Biochemist: What surface does this nanobody cover on its target, a bacterial translation initiation factor or perhaps one domain of it?

Structural biologist: A mostly helical face with nearby loops, mixing hydrophobic and charged side chains. The structures here are models, so every effect on binding is a prediction and not a measurement.

Biochemist: The target sequence is: MSKSNIVFSTDPDFNNQNTNSIEQKNSSKQDLRVHLDRRKGGKIVTLIRGFNGSNKDLIELCSAMKRKFSIGGSVKEGTILLQGNIREKVIEFLKLSGHNAKPSGG

The starting nanobody is: QVQLVQSGGGLVQAGGSLRLSCAASVRDFSSTLFGWYRQAPGKQRELVADIFGGFGPHYADSGKGRFTISRDNAKNTVYLQMNRLKPEDTAVYYCHAEILGGSVEKAWGQGTQVTVSS

Here is the predicted structure of the unmutated complex.
């Protein structure tokens, strides 16, 4: 699973639980914070914190942003690091993806 | 659950044009990251173009200036218009969708052969 689909659904991707389970669609919504960090040599990176899903899903989210924005980036210790000063674009991306996202720091 | 059904491919002479279509069954079309990928024989599958909400399209260098990704929200369909085709554009083209929640969902279309003859 990855995913995404029946083959995995993954993972388990499913629908049928008991009535005591609220559809986990909303549990996929994360409360993310996006920070600009100045690194060695004056480079700026954009950090995304607060993700509580699996590391695999965090890596996939990072990968999608790297492709969409044509930038470098990685995942380290539950945090996505993206090259550059792109905090506003990242917040918009995360909101379009269904997350809460707000700036932090700066 | 995301399902993607492609149409459009075929054989065309160099310099010609084709439009690929990808009809999507998704709950929230505007919040889905759509892309077109291609895979030529013996090569890795590579991104051609993608489109996501208000960000608009992004293109890989191989088709920049010749290819246009677009979408029709009323028909839940994504298109790839390919102009001035070259033999090196010959590949199987795949539509791809990602829903980037806390649990990422991905789907591929069935693939469409595009063959460009010289």
């Amino acid at each position: 699973m990855s995913k995404s689909n029946i083959v995995f659904s993954t993972d388990p991707d499913f629908n049928n639980q008991n009535t005591n389970s609220i559809e986990q669609k909303n549990s996929s919504k994360q409360d993310l914070r996006v920070h600009l960090d100045r690194r060695k040599g004056g480079k700026i990176v954009t950090l995304i914190r607060g993700f509580n899903g699996s590391n695999k899903d965090l890596i996939e989210l990072c990968s999608a942003m790297k492709r969409k924005f044509s930038i470098g980036g990685s995942v380290k210790e539950g945090t996505i690091l993206l090259q550059g000063n792109i905090r506003e674009k990242v917040i918009e991306f995360l909101k379009l993806s269904g997350h809460n996202a707000k700036p932090s720091g700066g | 659950q995301v399902q993607l059904v492609q149409s459009g491919g075929g054989l065309v002479q160099a310099g010609g044009s084709l439009r690929l279509s990808c009809a999507a069954s998704v709950r929230d079309f505007s919040s889905t990251l759509f892309g077109w990928y291609r895979q030529a024989p013996g090569k890795q599958r590579e991104l051609v173009a993608d489109i996501f909400g208000g960000f608009g399209p992004h293109y890989a260098d191989s088709g920049k200036g010749r290819f246009t990704i677009s979408r029709d929200n009323a028909k839940n369909t994504v298109y790839l218009q390919m102009n001035r085709l070259k033999p090196e554009d010959t590949a199987v083209y795949y539509c791809h969708a990602e829903i980037l929640g806390g649990s990422v969902e991905k789907a591929w279309g069935q693939g469409t052969q595009v063959t460009v003859s010289s």

Numbering runs sequentially along each chain, without an antibody scheme. What does Pro57Ile + Gly101Glu + Lys106Trp do to the starting design?

Structural biologist: The binder's Pro57 grazes target Lys68, Gly101 brushes target Ser28, Ser97 and His99, and Lys106 forms a salt bridge with target Glu60. The result is a large predicted loss, with no reliable pose. Tryptophan cannot keep that bridge, but any of the three could be responsible.

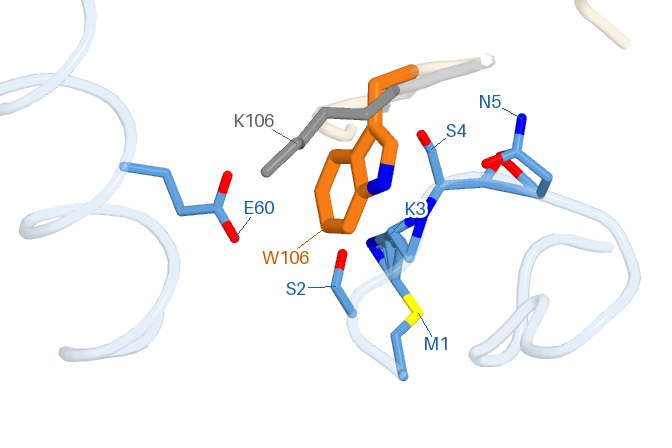
Lys106Trp near target Glu60, with the old side chain gray, the new one orange and target residues blue. The close-ups each come from a single predicted structure, whose polar contacts are dashed; the text counts only contacts that most of the models share.

Biochemist: And Lys106Arg alone?

Structural biologist: Again this replaces the partner of target Glu60. It is predicted to weaken binding greatly, and the complex becomes uncertain. Since arginine keeps the charge, the contacts offer no explanation.

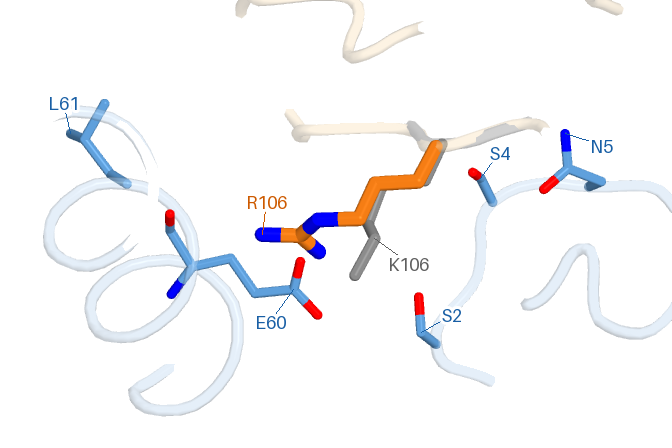
Lys106Arg near target Glu60 and Leu61.

Biochemist: What about Ser30Met + Phe55Asp + Gly56Tyr?

Structural biologist: Ser30 skims target Leu96. In CDR2, Phe55 lies against target Lys68, Phe69, Lys89, Glu92, Phe93 and Leu96, while the Gly56 backbone hydrogen-bonds to Lys68. The set is predicted to be very damaging, with no dependable pose. A charge in that largely hydrophobic site is one suspect.

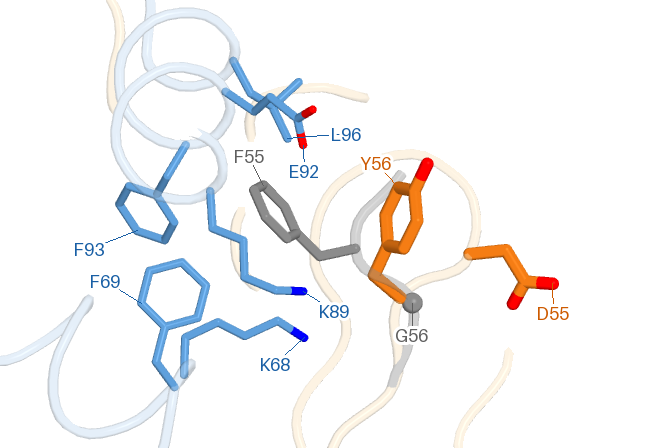
Phe55Asp + Gly56Tyr beside target Lys68, Phe69 and Phe93.

Biochemist: How does Pro57Trp + Leu100Tyr + Gly102Ile fare?

Structural biologist: Pro57 lightly meets target Lys68. In CDR3, Leu100 rests on target Leu61, Ala64 and Phe93 and bonds through its backbone to His99, while Gly102 pairs backbones with target Ser28. The variant underperforms badly in silico and has no settled placement. All three side chains grow, so crowding is plausible.

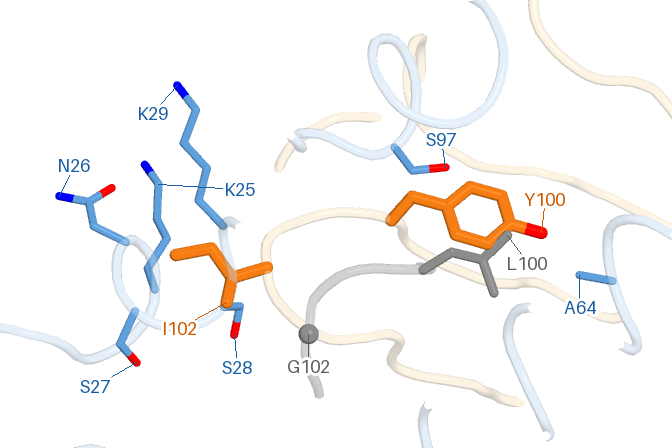
Leu100Tyr + Gly102Ile near target Ser28, Ala64 and Ser97.

Biochemist: And Gly53Tyr?

Structural biologist: Gly53, in CDR2, only grazes target Leu96. The replacement is predicted to be very harmful, leaving no trustworthy pose. The loop may need glycine's small size or backbone freedom.

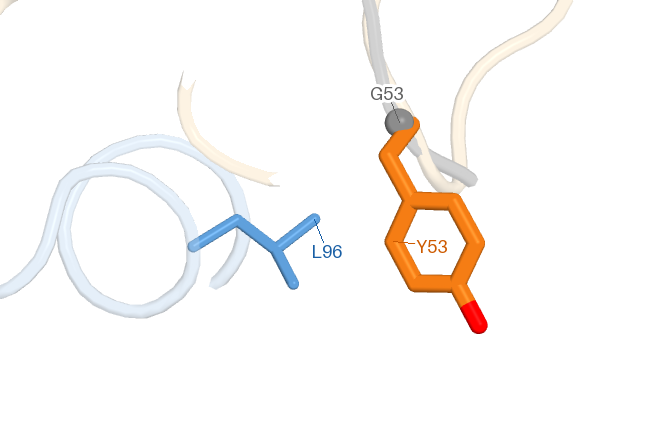
Gly53Tyr beside target Leu96.

Biochemist: What of Gly53Val + Gly101Asp?

Structural biologist: These glycines lightly touch the target, Gly53 at Leu96 and Gly101 at Ser28, Ser97 and His99. A large predicted loss follows, without a credible complex. Either side chain could strain its loop.

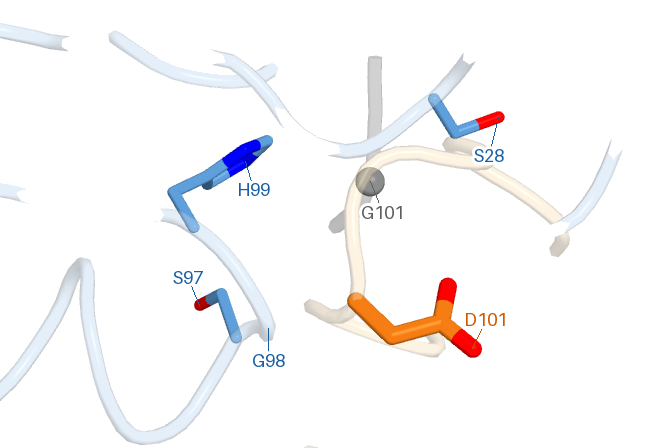
Gly101Asp near target Ser28, Ser97 and His99.

Biochemist: And Gly53Ser + Leu100Pro?

Structural biologist: Gly53 borders target Leu96, and Leu100 covers target Leu61, Ala64 and Phe93. The pair is predicted to weaken binding sharply, and no pose is convincing. Proline shortens the side chain and restricts the backbone, though serine may share the blame.

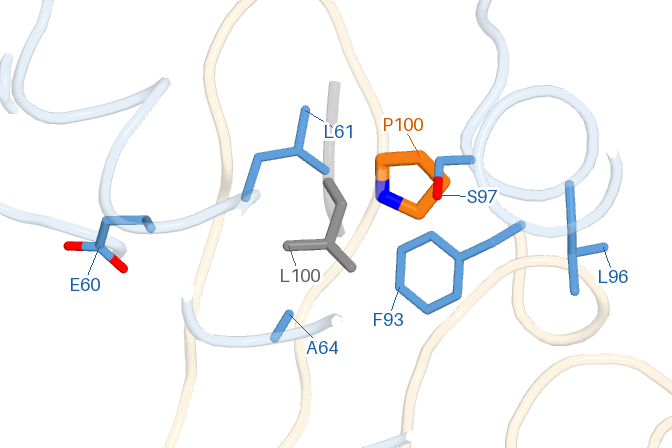
Leu100Pro near target Leu61, Ala64 and Phe93.

Biochemist: What happens with Gly56Pro + His58Thr + Lys106Arg?

Structural biologist: Gly56 hydrogen-bonds to target Lys68, His58 to target Ser70, and Lys106 pairs with target Glu60. This round brings a large predicted gain and becomes the current lead. Pro56 keeps the backbone bond to Lys68, and Thr58 also bonds to that lysine. Arg106 bridges to Glu60, though it sits near the positive target Arg67. Binder Gly101 gains a backbone bond with target Ser97, while binder Tyr37 loses its bond to Arg67. Arginine alone fared poorly, so the CDR2 changes probably matter, perhaps by stiffening the loop around Lys68.

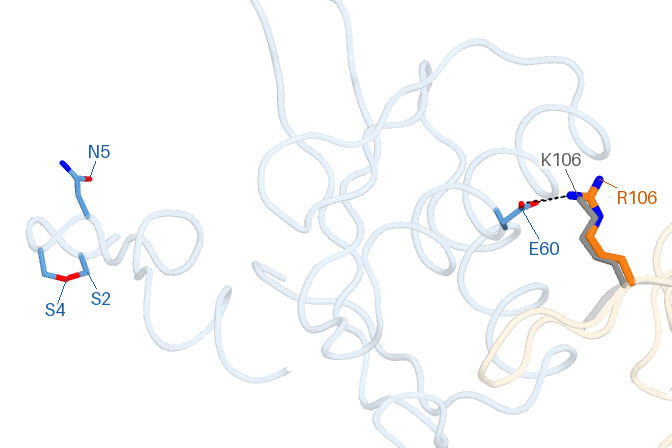
Lys106Arg with target Glu60, Ser4 and Asn5.

Biochemist: From there, what does Gly101Lys do?

Structural biologist: Gly101 now pairs backbones with target Ser97. Lysine underperforms the current lead by a wide margin in silico. It lies against target Gly98 and the Ser97 bond disappears, suggesting that a side chain disturbs this close approach.

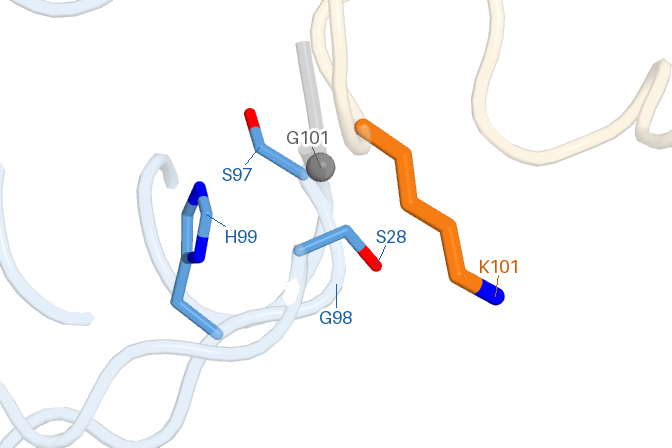
Gly101Lys near target Ser97, Gly98 and His99.

Biochemist: And Leu100Lys + Val104Ile?

Structural biologist: Leu100 sits on target Leu61, Ala64 and Phe93. Val104 rests against target Asp57 and Glu60, with a backbone bond to Asp57. The pair is predicted to be highly damaging, with no reliable pose. Burying lysine's charge could be costly, but its effect is not isolated.

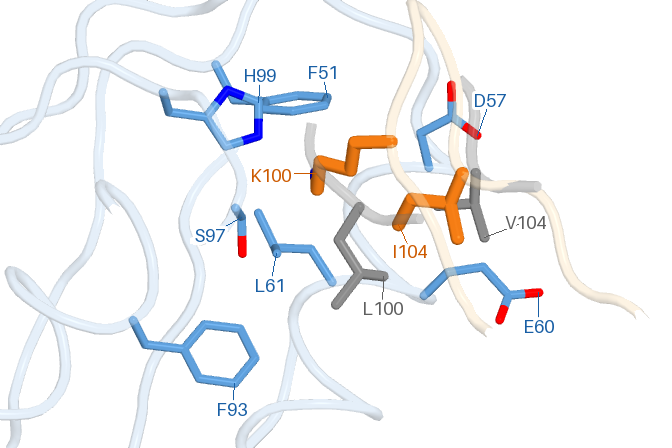
Leu100Lys + Val104Ile near target Asp57, Leu61 and Phe93.

Biochemist: What about Gly53Ser + Gly101Ser?

Structural biologist: Gly53 skims target Leu96, and Gly101 bonds to target Ser97. The predicted loss is large. Both contacts survive, binder Ser31 gains packing on target Ser97, and binder Ser103 bonds to target Asp57, but Leu100 leaves target Leu61. Even small side chains may unsettle the loops, although these contacts hardly explain so large a drop.

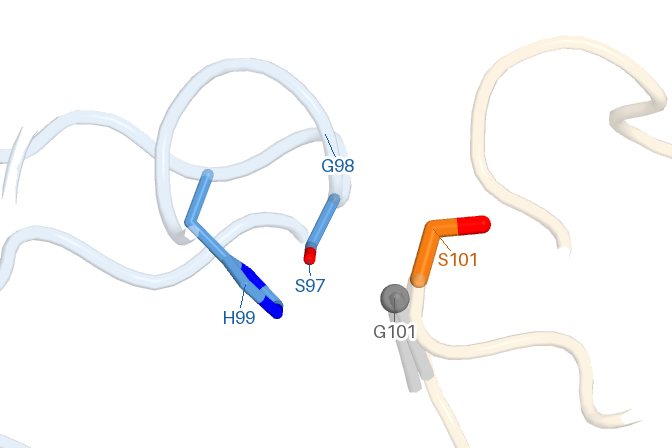
Gly101Ser beside target Ser97, Gly98 and His99.

Biochemist: How about Phe55Tyr + Leu100Asp?

Structural biologist: Phe55 contacts target Lys68, Phe69, Glu92, Phe93 and Leu96, and Leu100 contacts target Leu61, Ala64 and Phe93. Together the replacements are predicted to be very harmful, and the pose is unresolved. Both put polar groups against hydrophobic surface, a likely penalty.

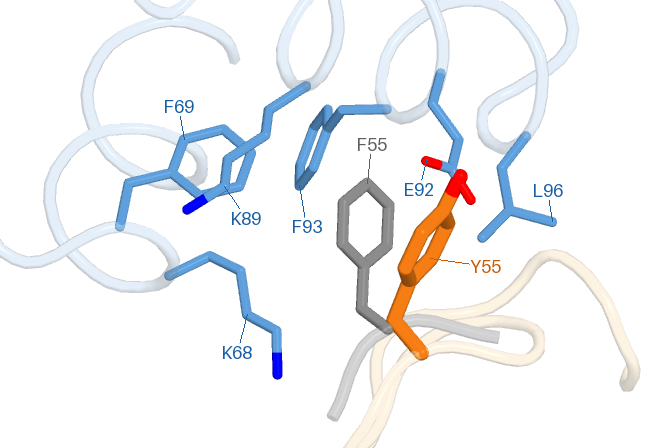
Phe55Tyr among target Lys68, Phe69, Phe93 and Leu96.

Biochemist: And Glu105Arg?

Structural biologist: Glu105, in CDR3, has no persistent target contact. The reversal is predicted to be tolerated, with essentially no change, so the current lead stays. Arginine finds no steady partner either, which probably explains the indifference.

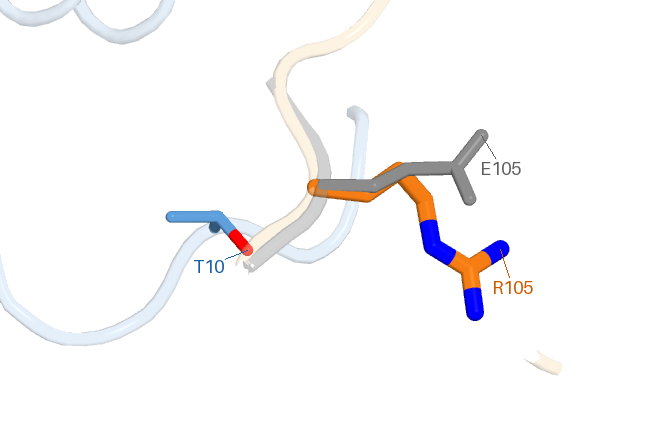
Glu105Arg with target Thr10.

Biochemist: What does Gly53Pro + Phe55Leu + Pro56Tyr give?

Structural biologist: Gly53 brushes target Leu96, Phe55 covers the patch around target Phe69 and Phe93, and Pro56 bonds to target Lys68. It gives a large predicted loss and no dependable complex. Removing the phenyl ring or moving the proline could each disrupt CDR2.

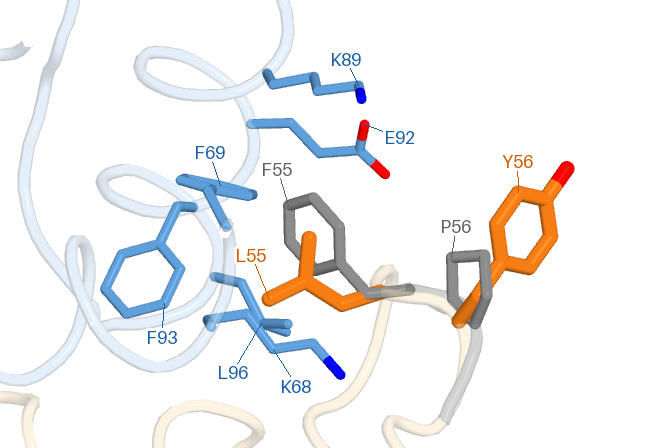
Phe55Leu + Pro56Tyr near target Lys68, Phe69 and Phe93.

Biochemist: And Glu98Leu + Glu105Arg?

Structural biologist: Binder Glu98 forms a salt bridge with target Arg67 but lies near the like-charged target Glu60. Glu105 has no steady partner. This pair is predicted to strengthen binding and becomes the current lead. Leu98 just brushes target Ala64, and Arg105 remains unengaged. Since Glu105Arg alone changed little, Glu98Leu probably drives the gain. Relieving repulsion may outweigh losing the bridge.

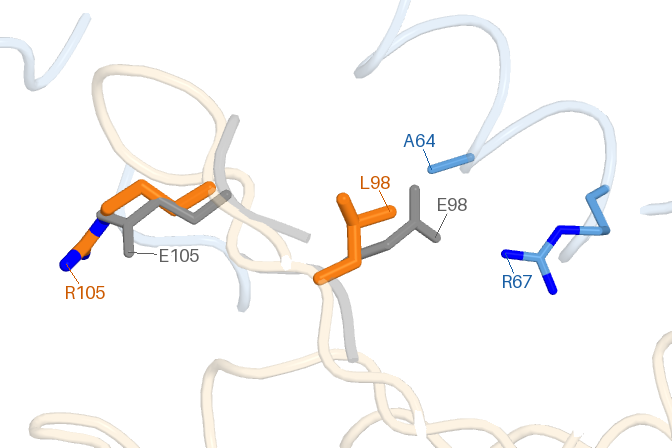
Glu98Leu + Glu105Arg with target Ala64 and Arg67.

Biochemist: What about Leu100Ile?

Structural biologist: Leu100 still lies on target Leu61, Ala64 and Phe93. Its isomer is predicted to weaken binding greatly. Ile100 keeps Leu61, Phe93 and the backbone bond to target His99, but trades Ala64 for Ser97. Branching nearer the backbone may fit poorly, implying that shape matters alongside hydrophobicity.

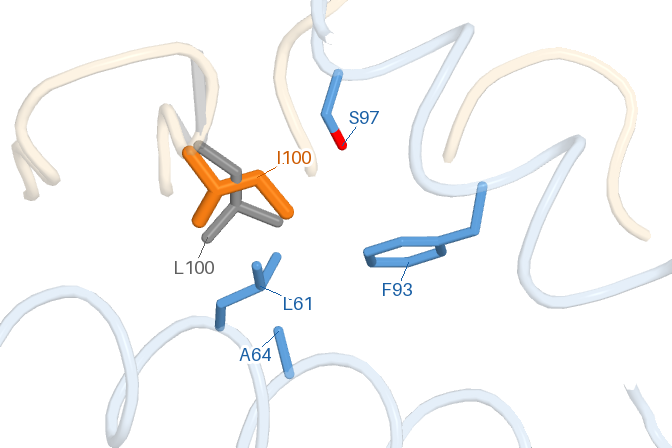
Leu100Ile among target Leu61, Ala64, Phe93 and Ser97.

Biochemist: And Phe52Asn + Gly53Ser?

Structural biologist: Phe52 presses against target Phe93, Leu96 and Ser97, with Gly53 at the edge of Leu96. The variant falls far short of the current lead, a predicted loss with no credible pose. Losing the aromatic cover could explain it, but so could losing the glycine.

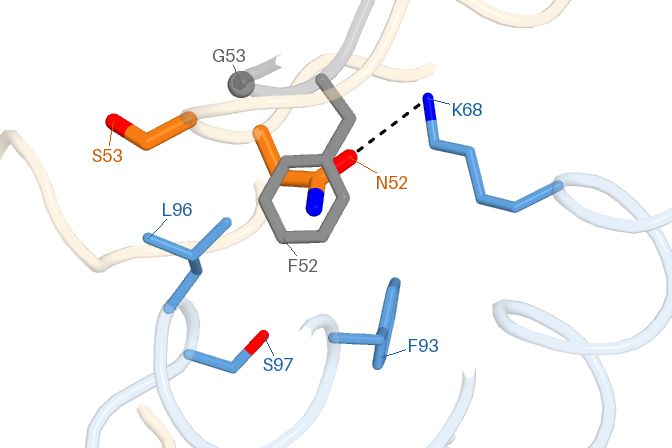
Phe52Asn + Gly53Ser near target Phe93, Leu96 and Ser97.

Biochemist: How does Leu33Ile fare?

Structural biologist: Leu33, in CDR1, lightly touches target Ala64, Arg67 and Phe93. Isoleucine outperforms it in silico and is carried into the current lead. Ile33 still grazes Ala64 and Phe93, while binder Leu100 gains packing on target Glu60. The benefit may be indirect, through the seating of CDR3.

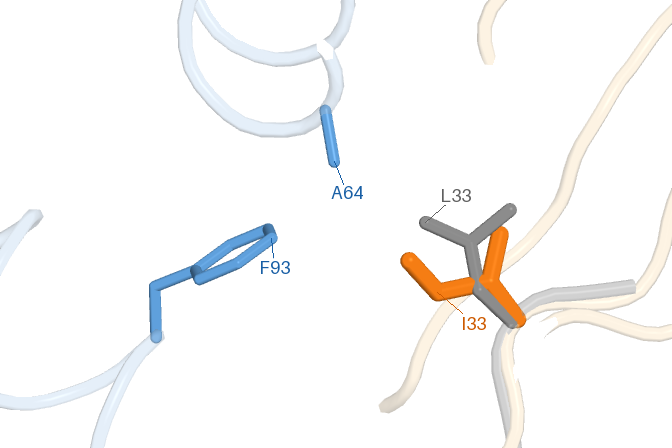
Leu33Ile near target Ala64 and Phe93.

Biochemist: And Ser103Arg + Val104His?

Structural biologist: Ser103 grazes target Asp57, while Val104 bonds to it and rests against it and Glu60. The pair is predicted to be harmful, and the pose shifts. Arg103 bonds to the backbone of target Ser21. His104 keeps the Asp57 contacts, meets target Leu61 and bonds to Glu60. Binder Thr58, Leu98 and Leu100 find new packing, but Leu100 leaves Glu60, and the backbone bonds to target His99 and Ser97 vanish. The new contacts apparently do not repay those losses.

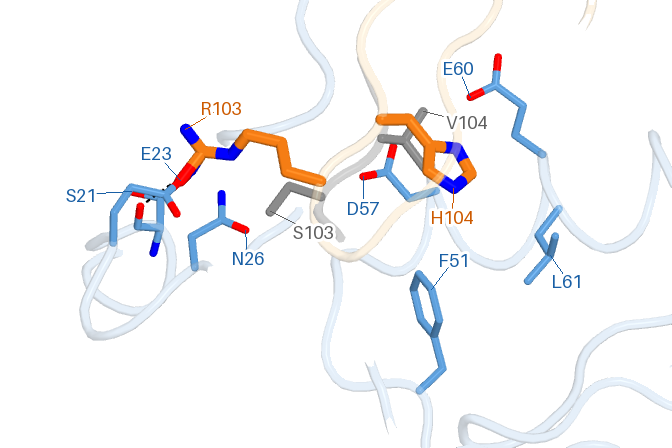
Ser103Arg + Val104His near target Ser21, Asp57, Glu60 and Leu61.

Biochemist: Which design is best overall?

Structural biologist: The one carrying Leu33Ile + Gly56Pro + His58Thr + Glu98Leu + Glu105Arg + Lys106Arg. It is a large predicted gain over the start, with a confidently modeled interface.

Its sequence is: QVQLVQSGGGLVQAGGSLRLSCAASVRDFSSTIFGWYRQAPGKQRELVADIFGGFPPTYADSGKGRFTISRDNAKNTVYLQMNRLKPEDTAVYYCHALILGGSVRRAWGQGTQVTVSS

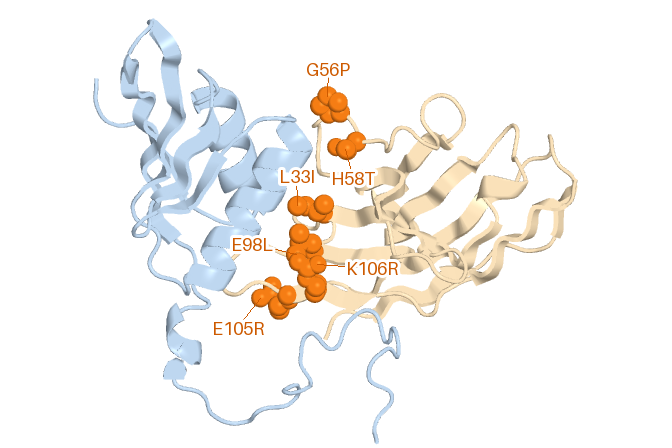
The final complex, with the target pale blue, the binder pale orange and side chains that differ from the start as orange spheres.

Biochemist: So what does this target want from a binder?

Structural biologist: The predictions favor hydrophobic cover around target Phe93. Binder Phe52 and Phe55 supply aromatic rings there, though neither is replaced on its own, and position 100 prefers leucine even to isoleucine. Around that core, binder Asp50 pairs with target Arg67 and Lys68, Pro56 and Thr58 bond to Lys68, Val104 rests on target Asp57 and Glu60, and Arg106, favored only alongside the CDR2 changes, bridges to Glu60.

They also favor glycine at binder positions 53 and 101, isoleucine at 33 and leucine over glutamate at 98, while 105 accepts either charge. They argue against polar groups in the hydrophobic core, and against CDR3 changes that cost the backbone bonds to target Ser97 and His99.